# Designing a minibinder for a VapC45 PIN-like domain

The target is a VapC45 PIN-like domain-containing protein from Actinomycetes.

Target sequence: MTAQRDGLRFYVDESALGLGKALEAARRDTVHVGHGLVPECPLGVLDPVWIPAVASRGLVAIGRDKHIRTRPAELAQIRDSGLRVLRIGGKRDLPTWDWLVRIVRRWDAI

Starting binder: QNTYRVILPDGDLYYSFTSSREEDVLRQYSNVAPLIRSAFDRLKREGRKVLRVQAPNGDIYIVEIN

Structure prediction before any mutation:
Amino acid sequence: MTAQRDGLRFYVDESALGLGKALEAARRDTVHVGHGLVPECPLGVLDPVWIPAVASRGLVAIGRDKHIRTRPAELAQIRDSGLRVLRIGGKRDLPTWDWLVRIVRRWDAI
Amino acid sequence: QNTYRVILPDGDLYYSFTSSREEDVLRQYSNVAPLIRSAFDRLKREGRKVLRVQAPNGDIYIVEIN
Repeated sequence: MTAQRDGLRFYVDESALGLGKALEAARRDTVHVGHGLVPECPLGVLDPVWIPAVASRGLVAIGRDKHIRTRPAELAQIRDSGLRVLRIGGKRDLPTWDWLVRIVRRWDAI
Repeated sequence: QNTYRVILPDGDLYYSFTSSREEDVLRQYSNVAPLIRSAFDRLKREGRKVLRVQAPNGDIYIVEIN
């Protein structure tokens, strides 16, 4: 355990892994899929596993929304778990840098 | 339970959460929390689904209940 602020707040799912790595490197409150602090969520983990695990830890999930709306099965799992989700716009395929800039600009509202 | 959404001023980012998580979200993100809480209260009271609110700095948030 390192000398840093307590408490994880955010988990970045595999749809935005590059963003997750950048945020984890810059912030002590953010991890991503495959990170050792969330051992139940290795790379490749399926929705029925990671969604309830992340929700039970009280973390906000960050991920891309590749469609206007999330698939029905995923929506049901998110609803049932009470998971809070921050979505990165689904209609544009922007590079990780562009999303990082947008998130940093609005971090106070996140 | 209802799904709540808060669309951030750039329009490309949004929060999505269930109504049971409203206070957890607002407590953690305090700069705009009073504005957003007031907007959700107004939506519930008026039976509306969408409200556009402006923060003092001019930022526009769109608040939704699904």

All structures and binding outcomes here come from computation, not measurement.

## The second strand and its flanks

Problem: How does changing binder Leu8 to Met and Asp12 to Asn affect the starting design, our initial template?

Solution: The candidate ranks worse and has no reliable pose. Leu8, in the first strand, only grazes the target, while loop residue Asp12 forms salt bridges with target Arg92 and Arg102. Losing that charge may be the cost, but neither substitution is tested alone.

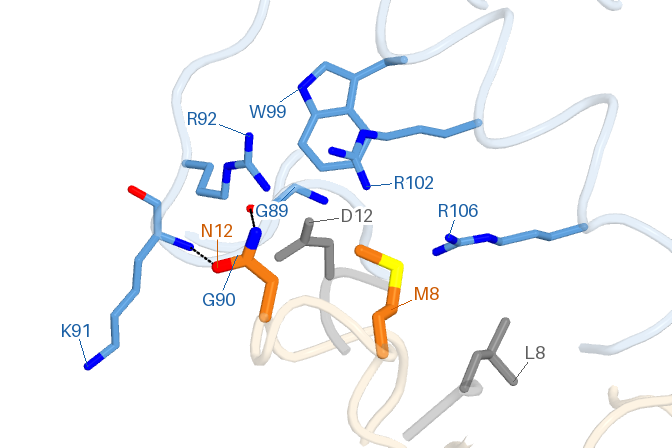
Leu8 to Met and Asp12 to Asn near target Arg92, Arg102 and Arg106, with old side chains gray, new ones orange and target residues blue. These views use one predicted model apiece and draw its polar contacts as dashes; a bond that most other predictions lack is treated as absent in the text.

Problem: What follows from Leu13 to Ile, in the binder's second strand?

Solution: It is predicted to bind far better and becomes the template. Leu13 packs against target Ile88 and Ile103, whereas Ile13 meets Trp99 and Arg102. The strand pairing slides: binder Tyr14 replaces Asp12 as the backbone partner of target Gly89, releasing Arg87. The beta-branched side chain plausibly suits this new register.

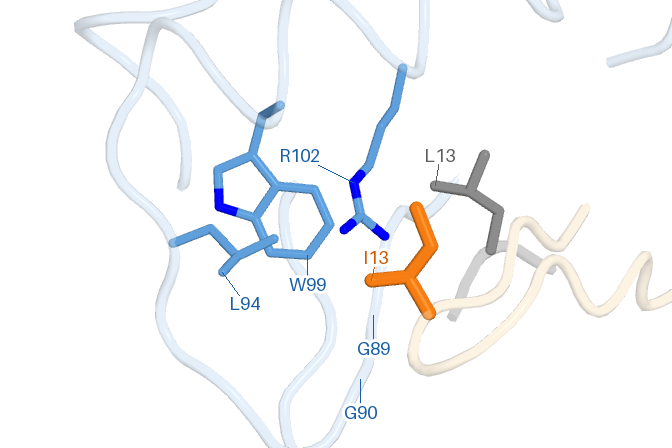
Leu13 to Ile beside target Trp99 and Arg102.

Problem: Further along that strand, how does Ser19 to Ala fare?

Solution: The calculation strongly disfavors it. Ser19 only brushes target Leu83 and Arg84, and Ala19 makes no lasting contact. The binder slips toward its starting register, with Asp12 again bonded to target Gly89. Such light contacts do not explain the shift.

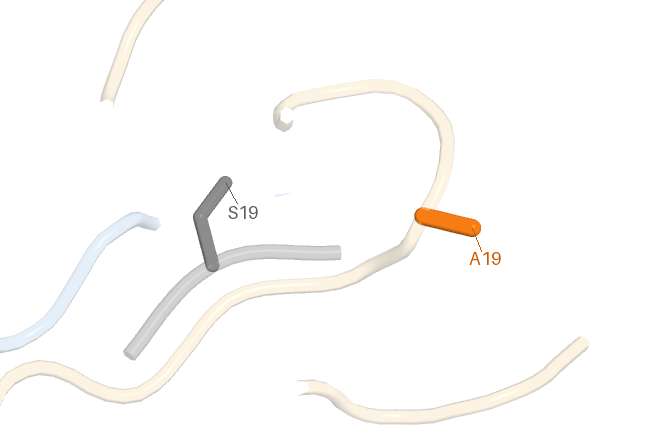
Ser19 to Ala, with no target residue near enough to draw.

Problem: What if the strand's Tyr14 becomes Glu?

Solution: This candidate ranks far worse. Tyr14 hydrogen-bonds to target Asp65 and lies against Gly89 and Gly90. Glu14 instead forms a salt bridge with Arg69, and its backbone bond returns to Arg87. The new charge pair apparently cannot replace the ring's packing.

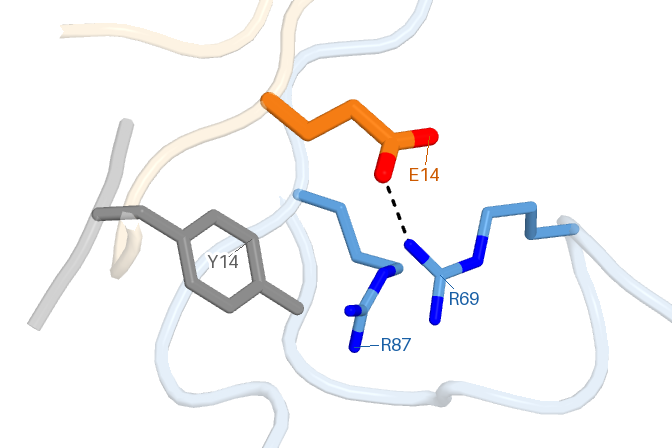
Tyr14 to Glu with target Arg69 and Arg87.

Problem: How do binder Tyr15 to Phe and Phe17 to Thr perform together?

Solution: Predicted binding is far worse. Phe15 gives up a hydrogen bond to the backbone of target Arg102, but keeps packing on Ile88, Arg106 and Ile110 and adds Arg102 and Ile103. Thr17 scarcely reaches target Arg84, Val85 and Leu86, which Phe17 covers. That lost packing is the likelier cause, though the two effects are not separated.

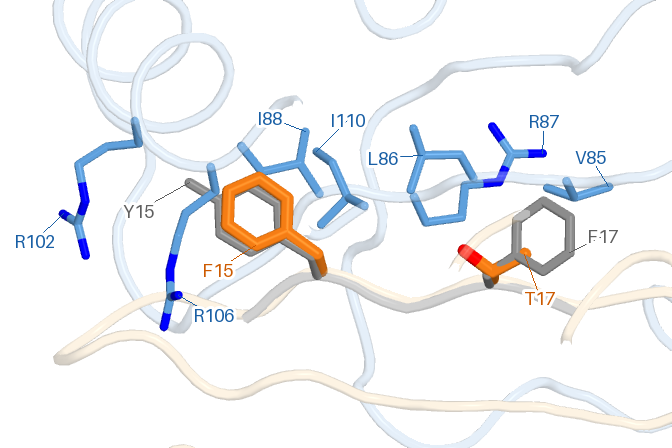
Tyr15 to Phe and Phe17 to Thr by target Val85, Leu86, Ile88 and Ile110.

Problem: What about pairing Tyr15 to Phe with Ile13 to Val?

Solution: The calculation favors this pair, and it becomes the template. Val13 retains the contacts with target Trp99 and Arg102. Phe15 again trades its hydrogen bond for wider packing, including target Ile103, in a patch that should suit a nonpolar ring. Neither substitution can take sole credit, but Phe15 is tolerated here, adding to the suspicion on Thr17.

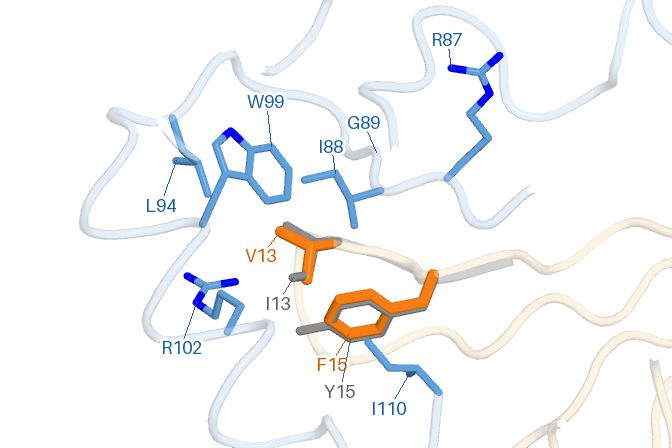
Ile13 to Val and Tyr15 to Phe near target Ile88, Trp99 and Arg102.

## The rim of the interface

Problem: In the binder's first helix, what does Asp24 to Glu do?

Solution: It ranks far worse, with no dependable placement. Asp24 rests against target Arg84. Glu keeps the charge, so its extra length may be at fault, although this contact hardly explains so large a drop.

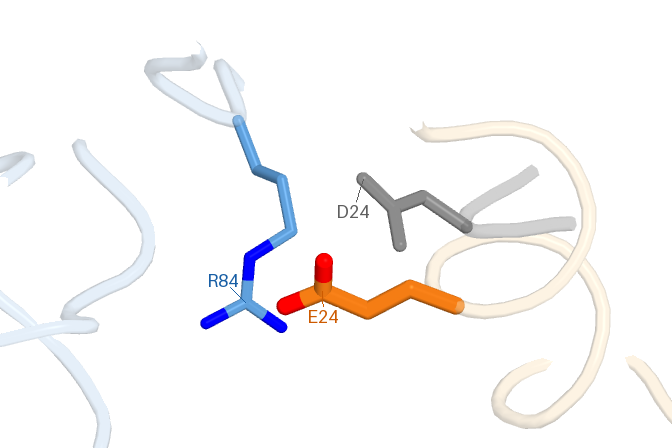
Asp24 to Glu next to target Arg84.

Problem: How does Gln1 to Lys, at the binder's N-terminus, compare?

Solution: The candidate is strongly disfavored. Gln1 packs on target Arg79, while Lys1 finds no steady partner, perhaps because it suits that spot less than a neutral amide. Binder Arg5 also loses its hydrogen bonds to target Ile68 and Thr70.

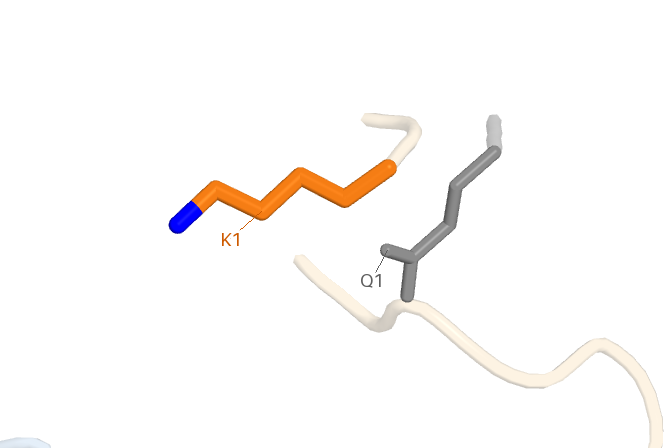
Gln1 to Lys, with no target residue within drawing range.

Problem: What is the effect of Tyr29 to Lys, in the loop after the binder's first helix?

Solution: It is predicted to bind far worse, and its pose is uncertain. Tyr29 only skims target Ala109 and Ile110, so the contacts leave the result unexplained.

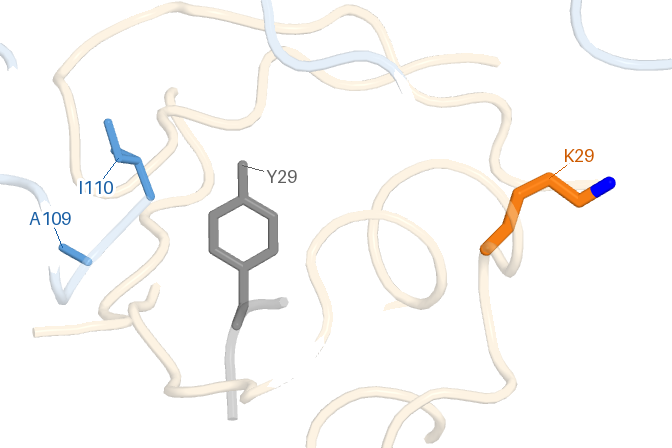
Tyr29 to Lys near target Ala109 and Ile110.

## Around the strand pairing and the N-terminus

Problem: What happens with binder Asp12 to Ser and Tyr14 to Thr?

Solution: The pair ranks far worse and yields no trustworthy pose. Ser cannot reproduce the salt bridges from Asp12 to target Arg92 and Arg102. Thr is probably too short to span target Asp65, Ile68 and Gly90 as Tyr14 does. Either loss could contribute.

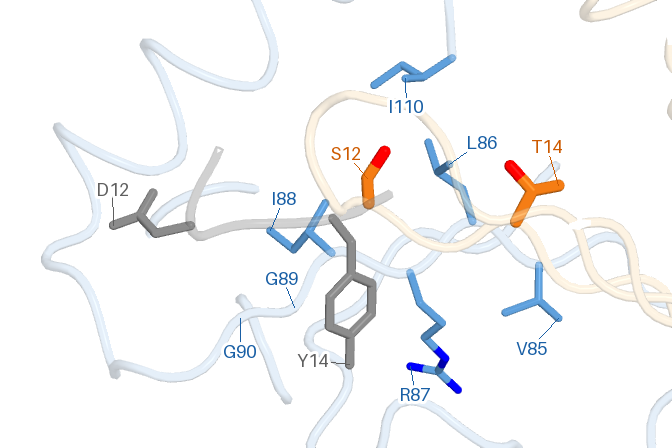
Asp12 to Ser and Tyr14 to Thr, with target Arg87, Ile88, Gly89 and Gly90.

Problem: How is the combination of binder Ser19 to Thr and Asn31 to Met judged?

Solution: The calculation strongly disfavors it and cannot place it with confidence. Ser19 lies lightly against target Ile78, Leu83 and Arg84, and loop residue Asn31 just reaches target Asp108. These contacts offer no clear explanation, though both candidates that replace Ser19 fare poorly.

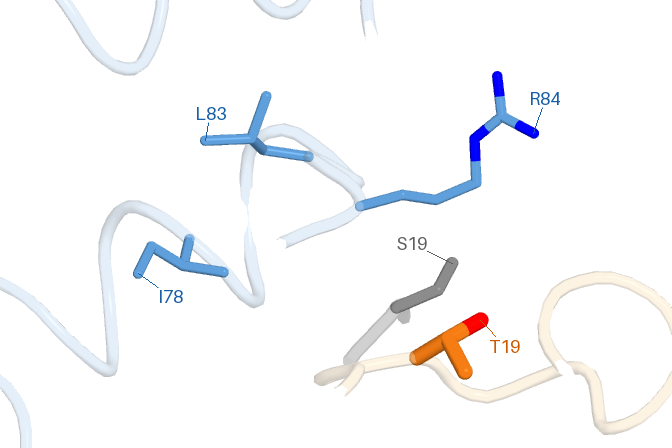
Ser19 to Thr near target Ile78, Leu83 and Arg84.

Problem: What does Gln1 to Asp do at the binder's N-terminus?

Solution: It ranks far worse, without a reliable pose. An acid might seem a natural partner for target Arg79, yet both Asp and Lys lose to Gln. Simple charge matching therefore cannot account for this position.

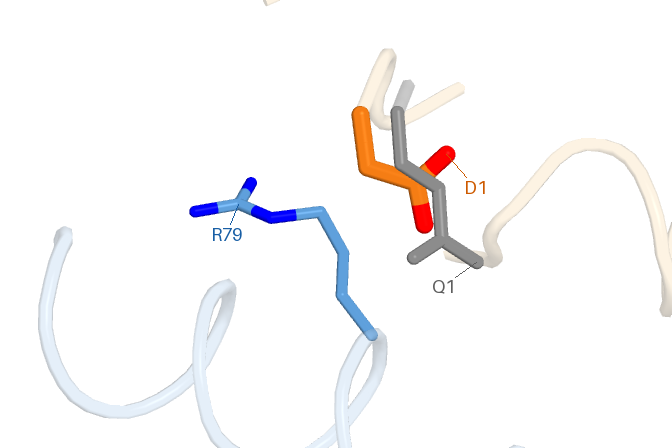
Gln1 to Asp beside target Arg79.

Problem: In the binder's second strand, how does Tyr14 to Asp turn out?

Solution: Predicted binding is worse. Asp14 keeps the backbone bond to target Gly89 but loses the tyrosine's packing and its hydrogen bonds to Asp65 and Ile68. Together with the Glu result, this suggests that the site prefers a large, neutral ring with a hydroxyl.

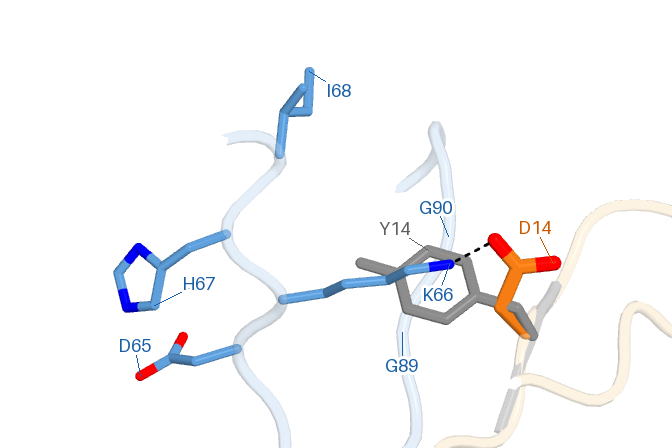
Tyr14 to Asp among target Asp65, Ile68, Gly89 and Gly90.

Problem: What comes of Ser16 to Ala, in the middle of that strand?

Solution: The candidate is strongly disfavored. Ser16 pairs through its backbone with target Arg87, but Ala16 pairs with Val85, as in the starting register. Binder Thr3 and Arg5 lose target contacts too. Serine may help set the alignment, although its side chain shows no bond to the target.

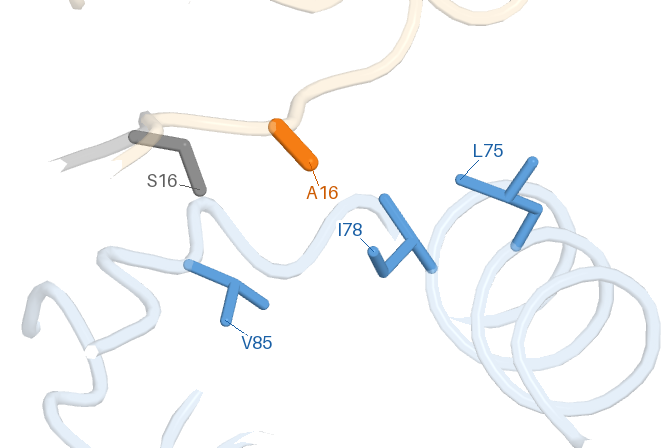
Ser16 to Ala near target Leu75, Ile78 and Val85.

Problem: How does Ser16 to Met compare with the template?

Solution: It ranks far worse. Met16 packs on target Val85, but its backbone bond also moves there from Arg87, and binder Val13 leaves target Trp99 and Arg102. Smaller and larger replacements cause the same slip, so size alone is an unlikely explanation.

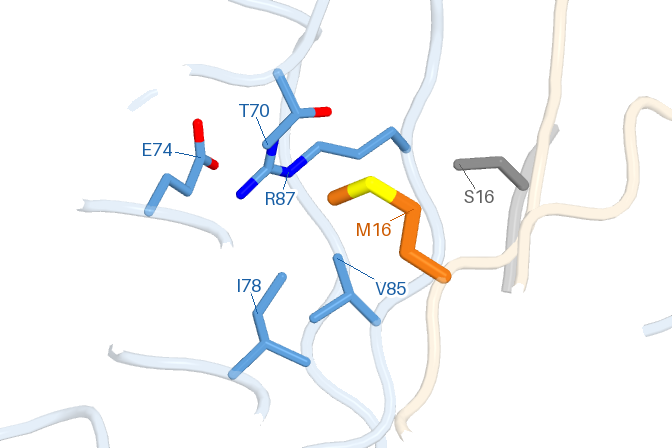
Ser16 to Met with target Ile78, Val85 and Arg87.

Problem: What results from Phe17 to Gly at the next strand position?

Solution: The candidate is predicted to bind far worse. Phe17 covers target Arg84, Val85 and Leu86, whereas Gly17 only grazes Val85. Glycine removes the hydrophobic packing and may loosen the strand. This single substitution supports the earlier inference about Thr17.

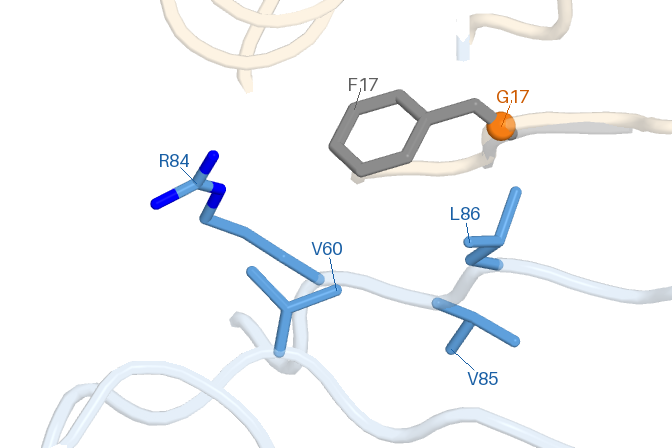
Phe17 to Gly by target Val60, Arg84, Val85 and Leu86.

## What the target wants from a binder

The best design carries Leu13 to Val, reached through Ile, and Tyr15 to Phe. It ranks far better than the start and has a confidently predicted interface.

Final binder: QNTYRVILPDGDVYFSFTSSREEDVLRQYSNVAPLIRSAFDRLKREGRKVLRVQAPNGDIYIVEIN

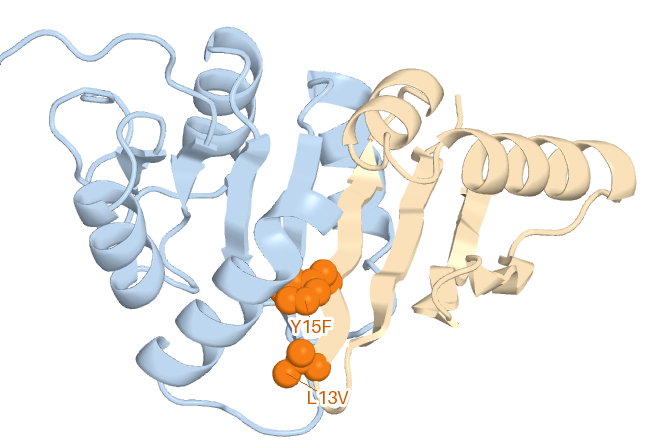
The final complex, with the target pale blue, the binder pale orange and side chains that differ from the start as orange spheres.

The predictions favor a binder strand paired with the target's in one register: Tyr14 with target Gly89, Ser16 with Arg87 and Thr18 with Val85. Along it, they favor a beta-branched hydrophobic residue at 13 against target Trp99, tyrosine at 14 reaching target Asp65 and Ile68, and aromatic rings at 15 and 17 over the target surface around Ile88 and Leu86.

Binder acids complement the target's arginines: Asp12 meets Arg92 and Arg102, while Asp10 and Asp59 meet Arg106. Of these, only Asp12 is varied, and never alone.

The calculations argue against replacing the rings at 14 and 17 with small or acidic residues, and against changing Ser16 or Ser19, which can shift the register. They also favor keeping binder Gln1, Asp24 and Tyr29, whose modest contacts understate their predicted sensitivity to substitution.